The starting design is a nanobody that sits with all three CDR loops against the divalent-cation tolerance protein CutA from Pseudomonadota.

Target sequence: MVEEADEPVFIYTTFATREAAAQVGGQLVEERVAACVNIYPGMVSIYSWEGTLEQAEEVGMLVKTRRARAEEAVAALERLHPYDTPAVLVIPTSGGSDNYRRWIKAMTEPAAEPPAAMEPGSESGPDGP

Starting nanobody: QVQLQESGGGLVQPGGSLRLSCAASGFTIDDYTMSWVRQAPGEGREWVSAIKRNTDNTYYADSVKGRFTIARDNVKNTLYLLMDSLKSDDTAVYYCARNEAKNIMDINRAIWGQGTQVTVSS

Predicted complex (target, then binder):
Amino acid sequence: MVEEADEPVFIYTTFATREAAAQVGGQLVEERVAACVNIYPGMVSIYSWEGTLEQAEEVGMLVKTRRARAEEAVAALERLHPYDTPAVLVIPTSGGSDNYRRWIKAMTEPAAEPPAAMEPGSESGPDGP
Amino acid sequence: QVQLQESGGGLVQPGGSLRLSCAASGFTIDDYTMSWVRQAPGEGREWVSAIKRNTDNTYYADSVKGRFTIARDNVKNTLYLLMDSLKSDDTAVYYCARNEAKNIMDINRAIWGQGTQVTVSS
Repeated sequence: MVEEADEPVFIYTTFATREAAAQVGGQLVEERVAACVNIYPGMVSIYSWEGTLEQAEEVGMLVKTRRARAEEAVAALERLHPYDTPAVLVIPTSGGSDNYRRWIKAMTEPAAEPPAAMEPGSESGPDGP
Repeated sequence: QVQLQESGGGLVQPGGSLRLSCAASGFTIDDYTMSWVRQAPGEGREWVSAIKRNTDNTYYADSVKGRFTIARDNVKNTLYLLMDSLKSDDTAVYYCARNEAKNIMDINRAIWGQGTQVTVSS
């Protein structure tokens, strides 16, 4: 049913602010290298940077895509990310809802020709980031 | 000793072009994210552009996007800012900076050059 190339993967990354995460995440969805992103504020990060132990509030982001688009999504994150060396880690999935996995595939295929007609002002998004 | 020396500033008419240079010594320029920052008279410092270490990824403030181009020459160990379509609002002292912050737009942790004056006036 779902081929290996179509299996969902997460890409985990972090940002200093929710605004930065939303700007980058929105671009990934527009480029169709991600089906959606989930943004989680309120995270505390502890790390060493250039020899100094730091503690900072950060925002986590999970990028939902499929294996076939993961390399492109990683490249886009590295290009768009405001950090010098951002966390960008691919996490495989071991399965999931058939309908949700099909939705991820559909949202990460190259954009088709615009549909011939669509009623203005009608918006019905997918339920599930 | 780490040093950054800017040059190439000057007086130019609106719509004109300039190329700024920043000669780096004491370190390999490609090993660090490098930035241009400017300070207009009576204003705070404004981040302008950056090029990320070990990549060709470039970043621009909205106010200069499409008009300015940052470039790095690893052979000459030199950073450039190519400025086209200059406006009076671009008048400022331009500084080369070696970024030492985690966020490439954070100008508060950096090693600075001495700056070069750019003046755009008719």

Numbering is sequential along each chain, not an antibody scheme, and all mutations are in the binder. Every structure and outcome here reflects a model's prediction of the interface rather than a measurement.

In the binder's CDR2, K52 hydrogen-bonds to the backbone of target E78, H81 and Y83, while R53 forms a salt bridge with target D84. In CDR3, K102 lies against target Y47, W49 and Y83 and pairs with target E58, and R109 pairs with target E54.

## Mutant 1

Problem: How does T33A+Y59R+A101R, one mutation per CDR, compare with the start?

Solution: It is expected to be a stronger binder and becomes the running best. Binder R101 adds a salt bridge to target E54, which alanine cannot make. R59 hydrogen-bonds to the target backbone at L80, where tyrosine used E78 and R79, and A33 trades a hydrogen bond to target D84 for packing. Added positive charge plausibly suits this acidic site, though no mutation is isolated.

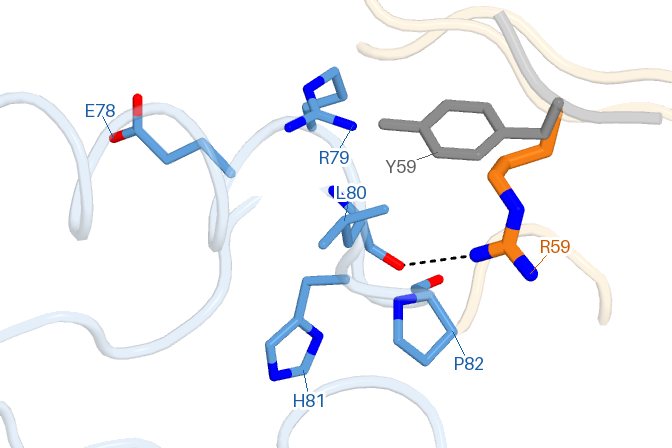
Y59R beside target E78 to P82, with the old side chain gray, the new one orange and target residues blue. Throughout, dashed lines are the polar contacts of just the one model drawn; only those that persist from model to model count as bonds in the text.

## Mutant 2

Problem: What does K52Y+R59E+R109W do in CDR2 and CDR3?

Solution: A far weaker binder is expected, and it cannot be placed reliably. The binder gives up K52 and R59, which donate hydrogen bonds to the target backbone, and R109, whose charge tryptophan cannot offer target E54.

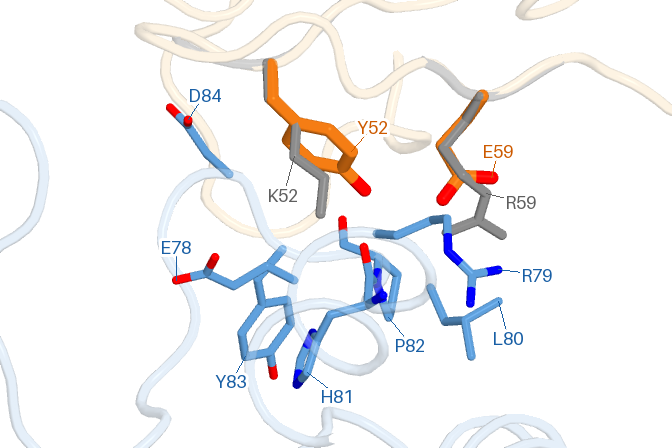
K52Y+R59E overlaid on the earlier pose, near target E78 to D84.

## Mutant 3

Problem: How does K52G+N103V fare in the same loops?

Solution: This mutant is expected to bind far more weakly, and its position is uncertain. Glycine has no side chain to replace binder K52's hydrogen bonds, and branched valine may fit against target Y83 less well than asparagine.

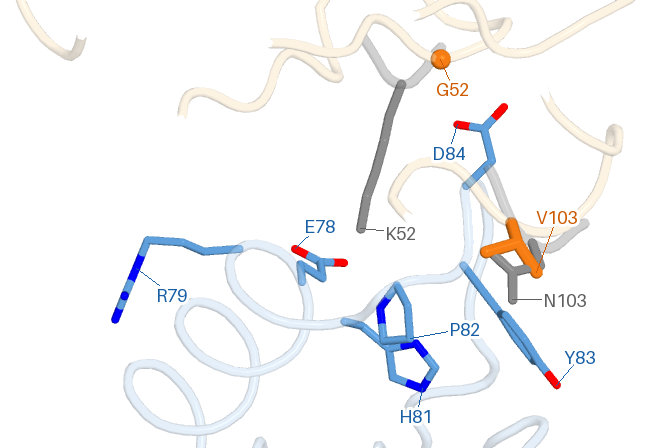
K52G+N103V with target E78, H81 and Y83.

## Mutant 4

Problem: What about N57K+N103M, again spanning CDR2 and CDR3?

Solution: The prediction is a much weaker binder with no dependable pose. Binder N57 hydrogen-bonds to the backbone of target E78, and N103 rests on target Y83. Longer side chains may not fit these spots.

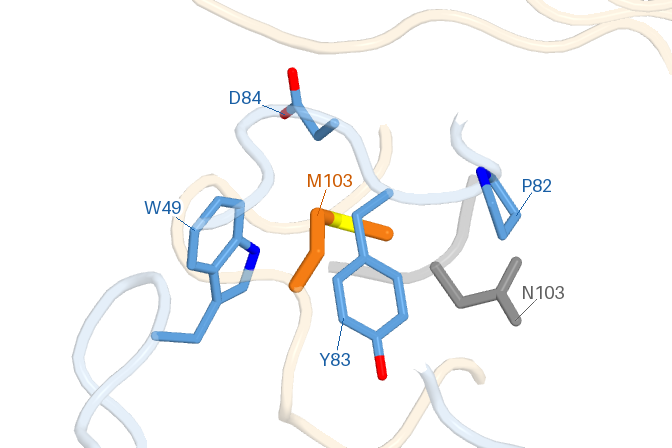
N103M overlaid on the earlier pose, near target W49 and Y83.

## Mutant 5

Problem: Where does Y32H+E100L+I104V, in CDR1 and CDR3, lead?

Solution: It is expected to be a stronger binder, so all three mutations carry forward. Binder H32 hydrogen-bonds to target E50, where tyrosine only packed. L100 lies against that glutamate, which E100 merely grazed, and binder R98 gains a salt bridge to it. Removing a nearby negative charge may ease repulsion. V104 keeps isoleucine's contacts with target P82 and D84.

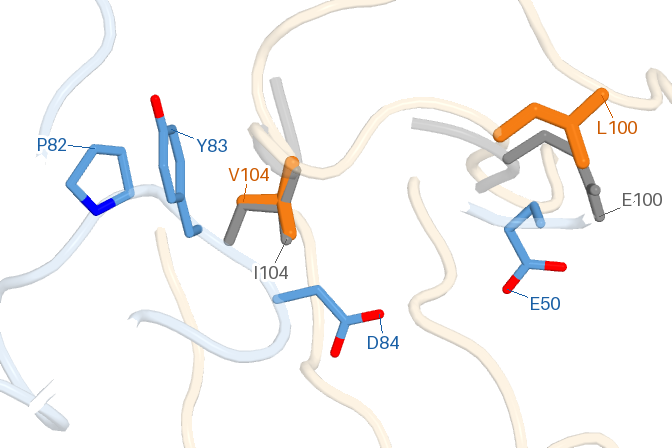
I104V+E100L with target E50, P82 and D84.

## Mutant 6

Problem: What follows from the hydrophobic swaps R53L+K102W+N103W in CDR2 and CDR3?

Solution: Expected binding is far weaker, and no clear pose emerges. Leucine cannot reproduce binder R53's salt bridges to target E50 and D84, nor tryptophan K102's bridge to target E58. Adjacent tryptophans may also crowd the site.

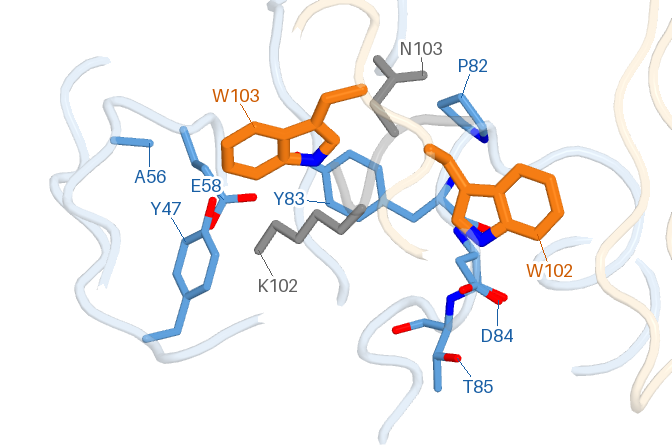
K102W+N103W overlaid on the earlier pose, near target Y47, E58 and Y83.

## Mutant 7

Problem: How does A33S+N57Q+V104E, touching every CDR, compare?

Solution: It is expected to be a much weaker binder, with its placement unresolved. Binder A33 and V104 both lie against target D84 in the running best, so a glutamate at 104 could repel that aspartate.

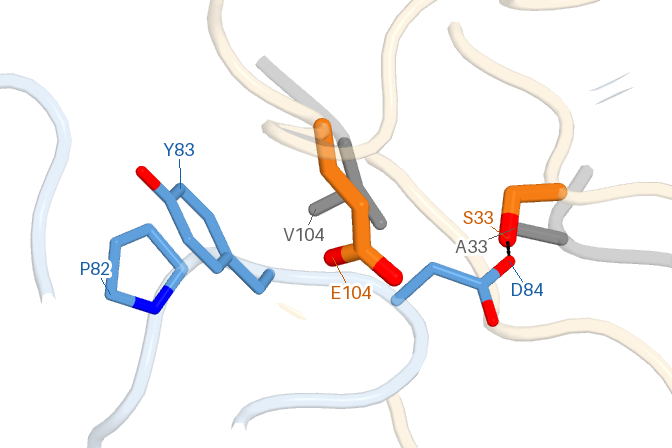
V104E+A33S with target P82, Y83 and D84.

## Mutant 8

Problem: What do the charge changes D30R+M105E do in CDR1 and CDR3?

Solution: A stronger binder is expected, and it becomes the running best. The contacts do not explain why. Before and after, binder position 30 has no lasting contact and 105 only brushes target P82. Elsewhere, R59 swaps a hydrogen bond to target H81 for packing, and H32 loses its bond to target E50.

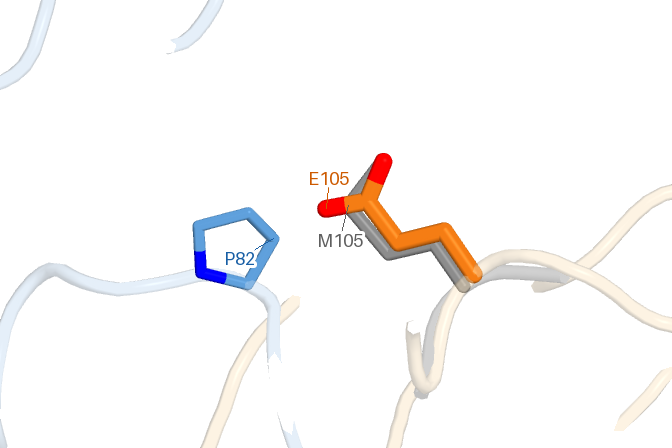
M105E beside target P82.

## Mutant 9

Problem: What happens with L100E+R101G in CDR3?

Solution: Predicted binding becomes far weaker. The binder loses L100's packing on target E50, R98's salt bridge to it, and R101's bridge to target E54. A more negative loop probably suits these glutamates poorly.

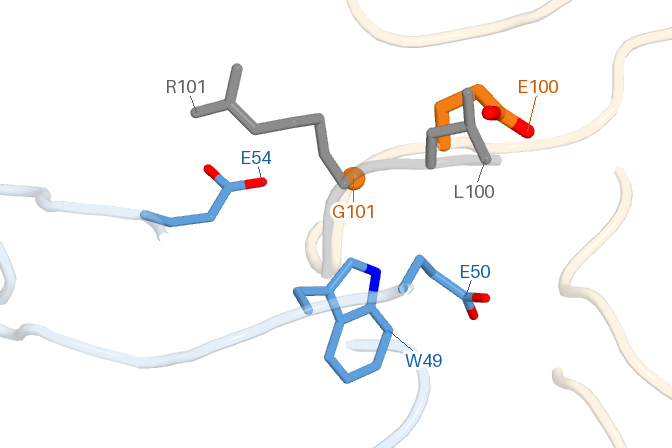
L100E+R101G with target W49, E50 and E54.

## Mutant 10

Problem: How does R59Y+R101G+E105A, across CDR2 and CDR3, fare?

Solution: It is expected to be a far weaker binder. Binder Y59 still touches target P82 but lacks arginine's hydrogen bond to target L80. G101 gives up the bridge to target E54, and binder R98 and L100 lose hold of target E50.

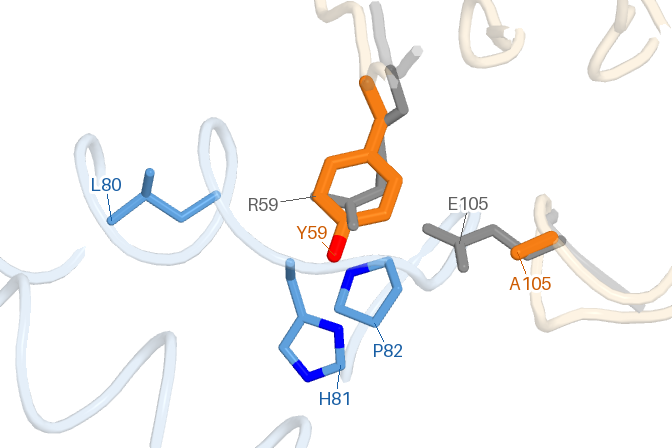
R59Y+E105A with target L80, H81 and P82.

## Mutant 11

Problem: What if R53G+R59K+R109Q replaces three arginines?

Solution: Much weaker binding is predicted. Binder K59 preserves the hydrogen bond to target L80, so the cost probably lies elsewhere. G53 retains only a backbone bond to target D84, and Q109 no longer engages target T52 or E54.

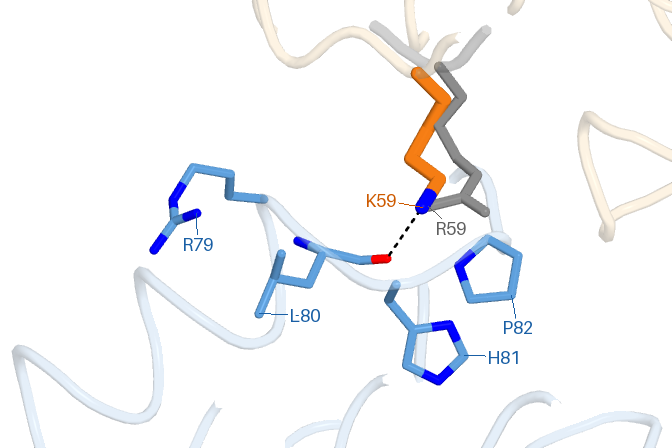
R59K beside target R79 to P82.

## Mutant 12

Problem: What comes of restoring two starting residues with R59Y+R101A?

Solution: The mutant is expected to be a far weaker binder and has no trustworthy pose. It removes the arginines that reach target L80 and E54, suggesting that this pair matters.

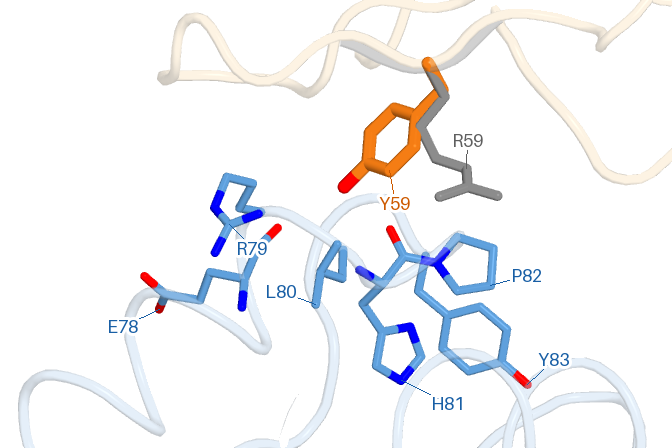
R59Y overlaid on the earlier pose, near target E78 to Y83.

## Mutant 13

Problem: How does D56G+R59Y, within CDR2, compare?

Solution: A weaker binder is expected. Binder position 56 makes no persistent contact either way, while Y59 keeps target P82 but loses L80 and H81. That points to the missing arginine, although glycine could also loosen the loop.

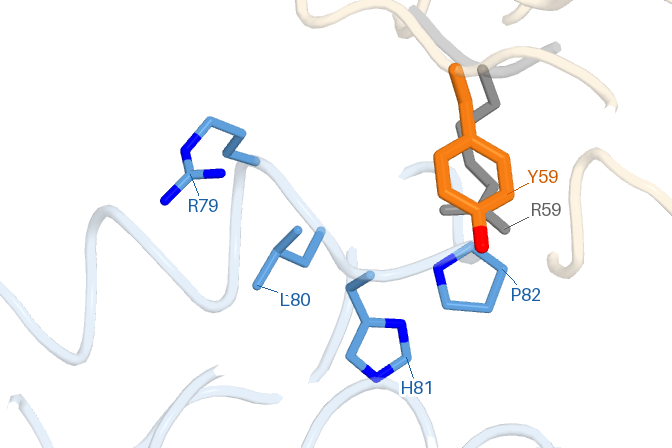
R59Y beside target R79 to P82.

## Mutant 14

Problem: What does R101N+V104K+R109S do within CDR3?

Solution: It is expected to bind far more weakly, with no settled placement. Both binder arginines that pair with target E54 are gone. Lysine at 104 might seem a match for target D84, but any benefit fails to compensate.

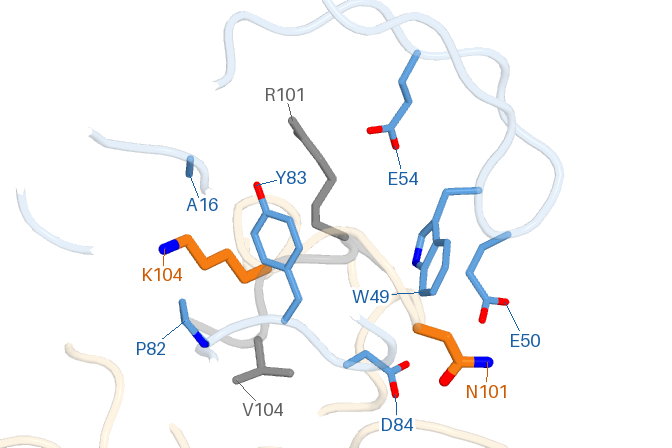
V104K+R101N overlaid on the earlier pose, near target E54, P82 and D84.

## Mutant 15

Problem: How do small polar side chains fare in R59N+R101S+R109S?

Solution: The prediction is a weaker binder. Binder N59 hydrogen-bonds to the target backbone at H81 instead of L80, and the serines lose the salt bridges to target E54. The contacts leave unclear why the drop is milder than in other mutants lacking R101.

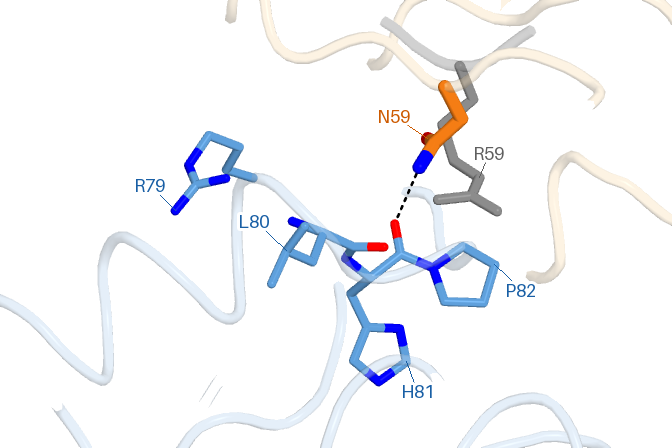
R59N beside target R79 to P82.

## Mutant 16

Problem: What about a tyrosine each in CDR2 and CDR3, R59Y+E105Y?

Solution: This is expected to be a weaker binder. Binder Y105 rests on target P82, which glutamate only skimmed, and Y59 bonds to the backbone of target R79 rather than L80. The added packing apparently does not make up for losing arginine.

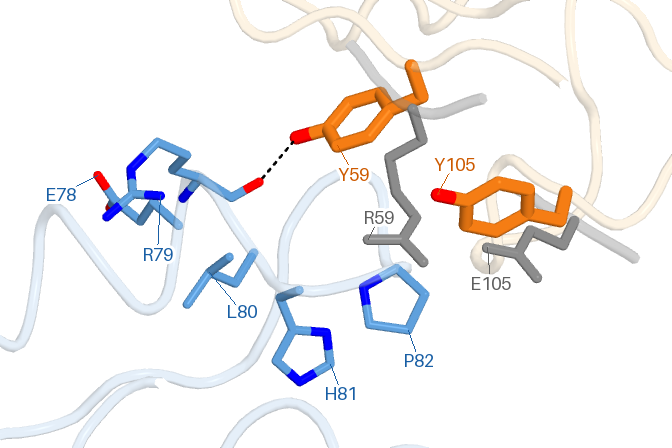
R59Y+E105Y with target E78 to P82.

## Mutant 17

Problem: Where does R53K+N103H+R109F, in CDR2 and CDR3, lead?

Solution: Far weaker binding is expected. Binder K53 keeps the salt bridge to target D84 but not E50, perhaps because lysine lacks arginine's broad, forked tip. F109 loses target T52 and E54, while H103 adds packing on target P82.

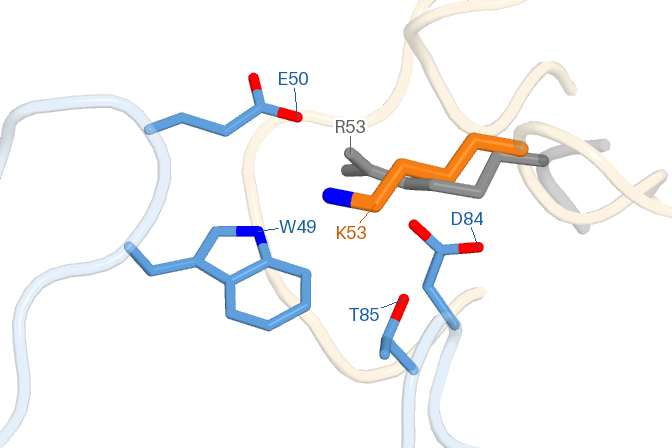
R53K with target W49, E50 and D84.

## What this target wants

The overall best is mutant 8, which carries D30R+Y32H+T33A+Y59R+E100L+A101R+I104V+M105E. It is expected to be a far stronger binder than the start, with moderate confidence in the predicted interface.

Final nanobody: QVQLQESGGGLVQPGGSLRLSCAASGFTIRDHAMSWVRQAPGEGREWVSAIKRNTDNTRYADSVKGRFTIARDNVKNTLYLLMDSLKSDDTAVYYCARNLRKNVEDINRAIWGQGTQVTVSS

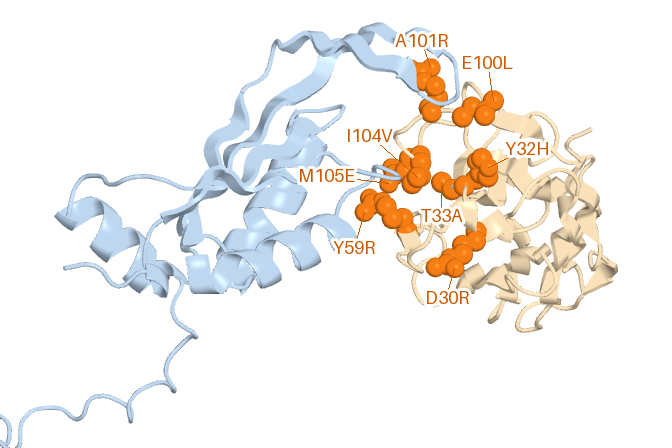
The final complex, with the target pale blue, the binder pale orange and side chains that differ from the start as orange spheres.

The predictions favor long, positively charged binder side chains facing the target's acids: R53 for target E50 and D84, R98 for target E50, R101 and R109 for target E54, and K102 for target E58. Along the target backbone from E78 to Y83, they favor hydrogen-bond donors, namely binder K52, N57 and R59.

Between these, they favor modest, uncharged side chains: binder A33 and V104 on target D84, L100 on target E50, and N103 on target Y83. They disfavor removing the interface arginines and lysines, placing acids at binder 100 or 104, and putting aromatic rings at binder 52, 59, 102, 103 or 109. Because every mutant combines mutations, each of these single-position preferences remains an inference.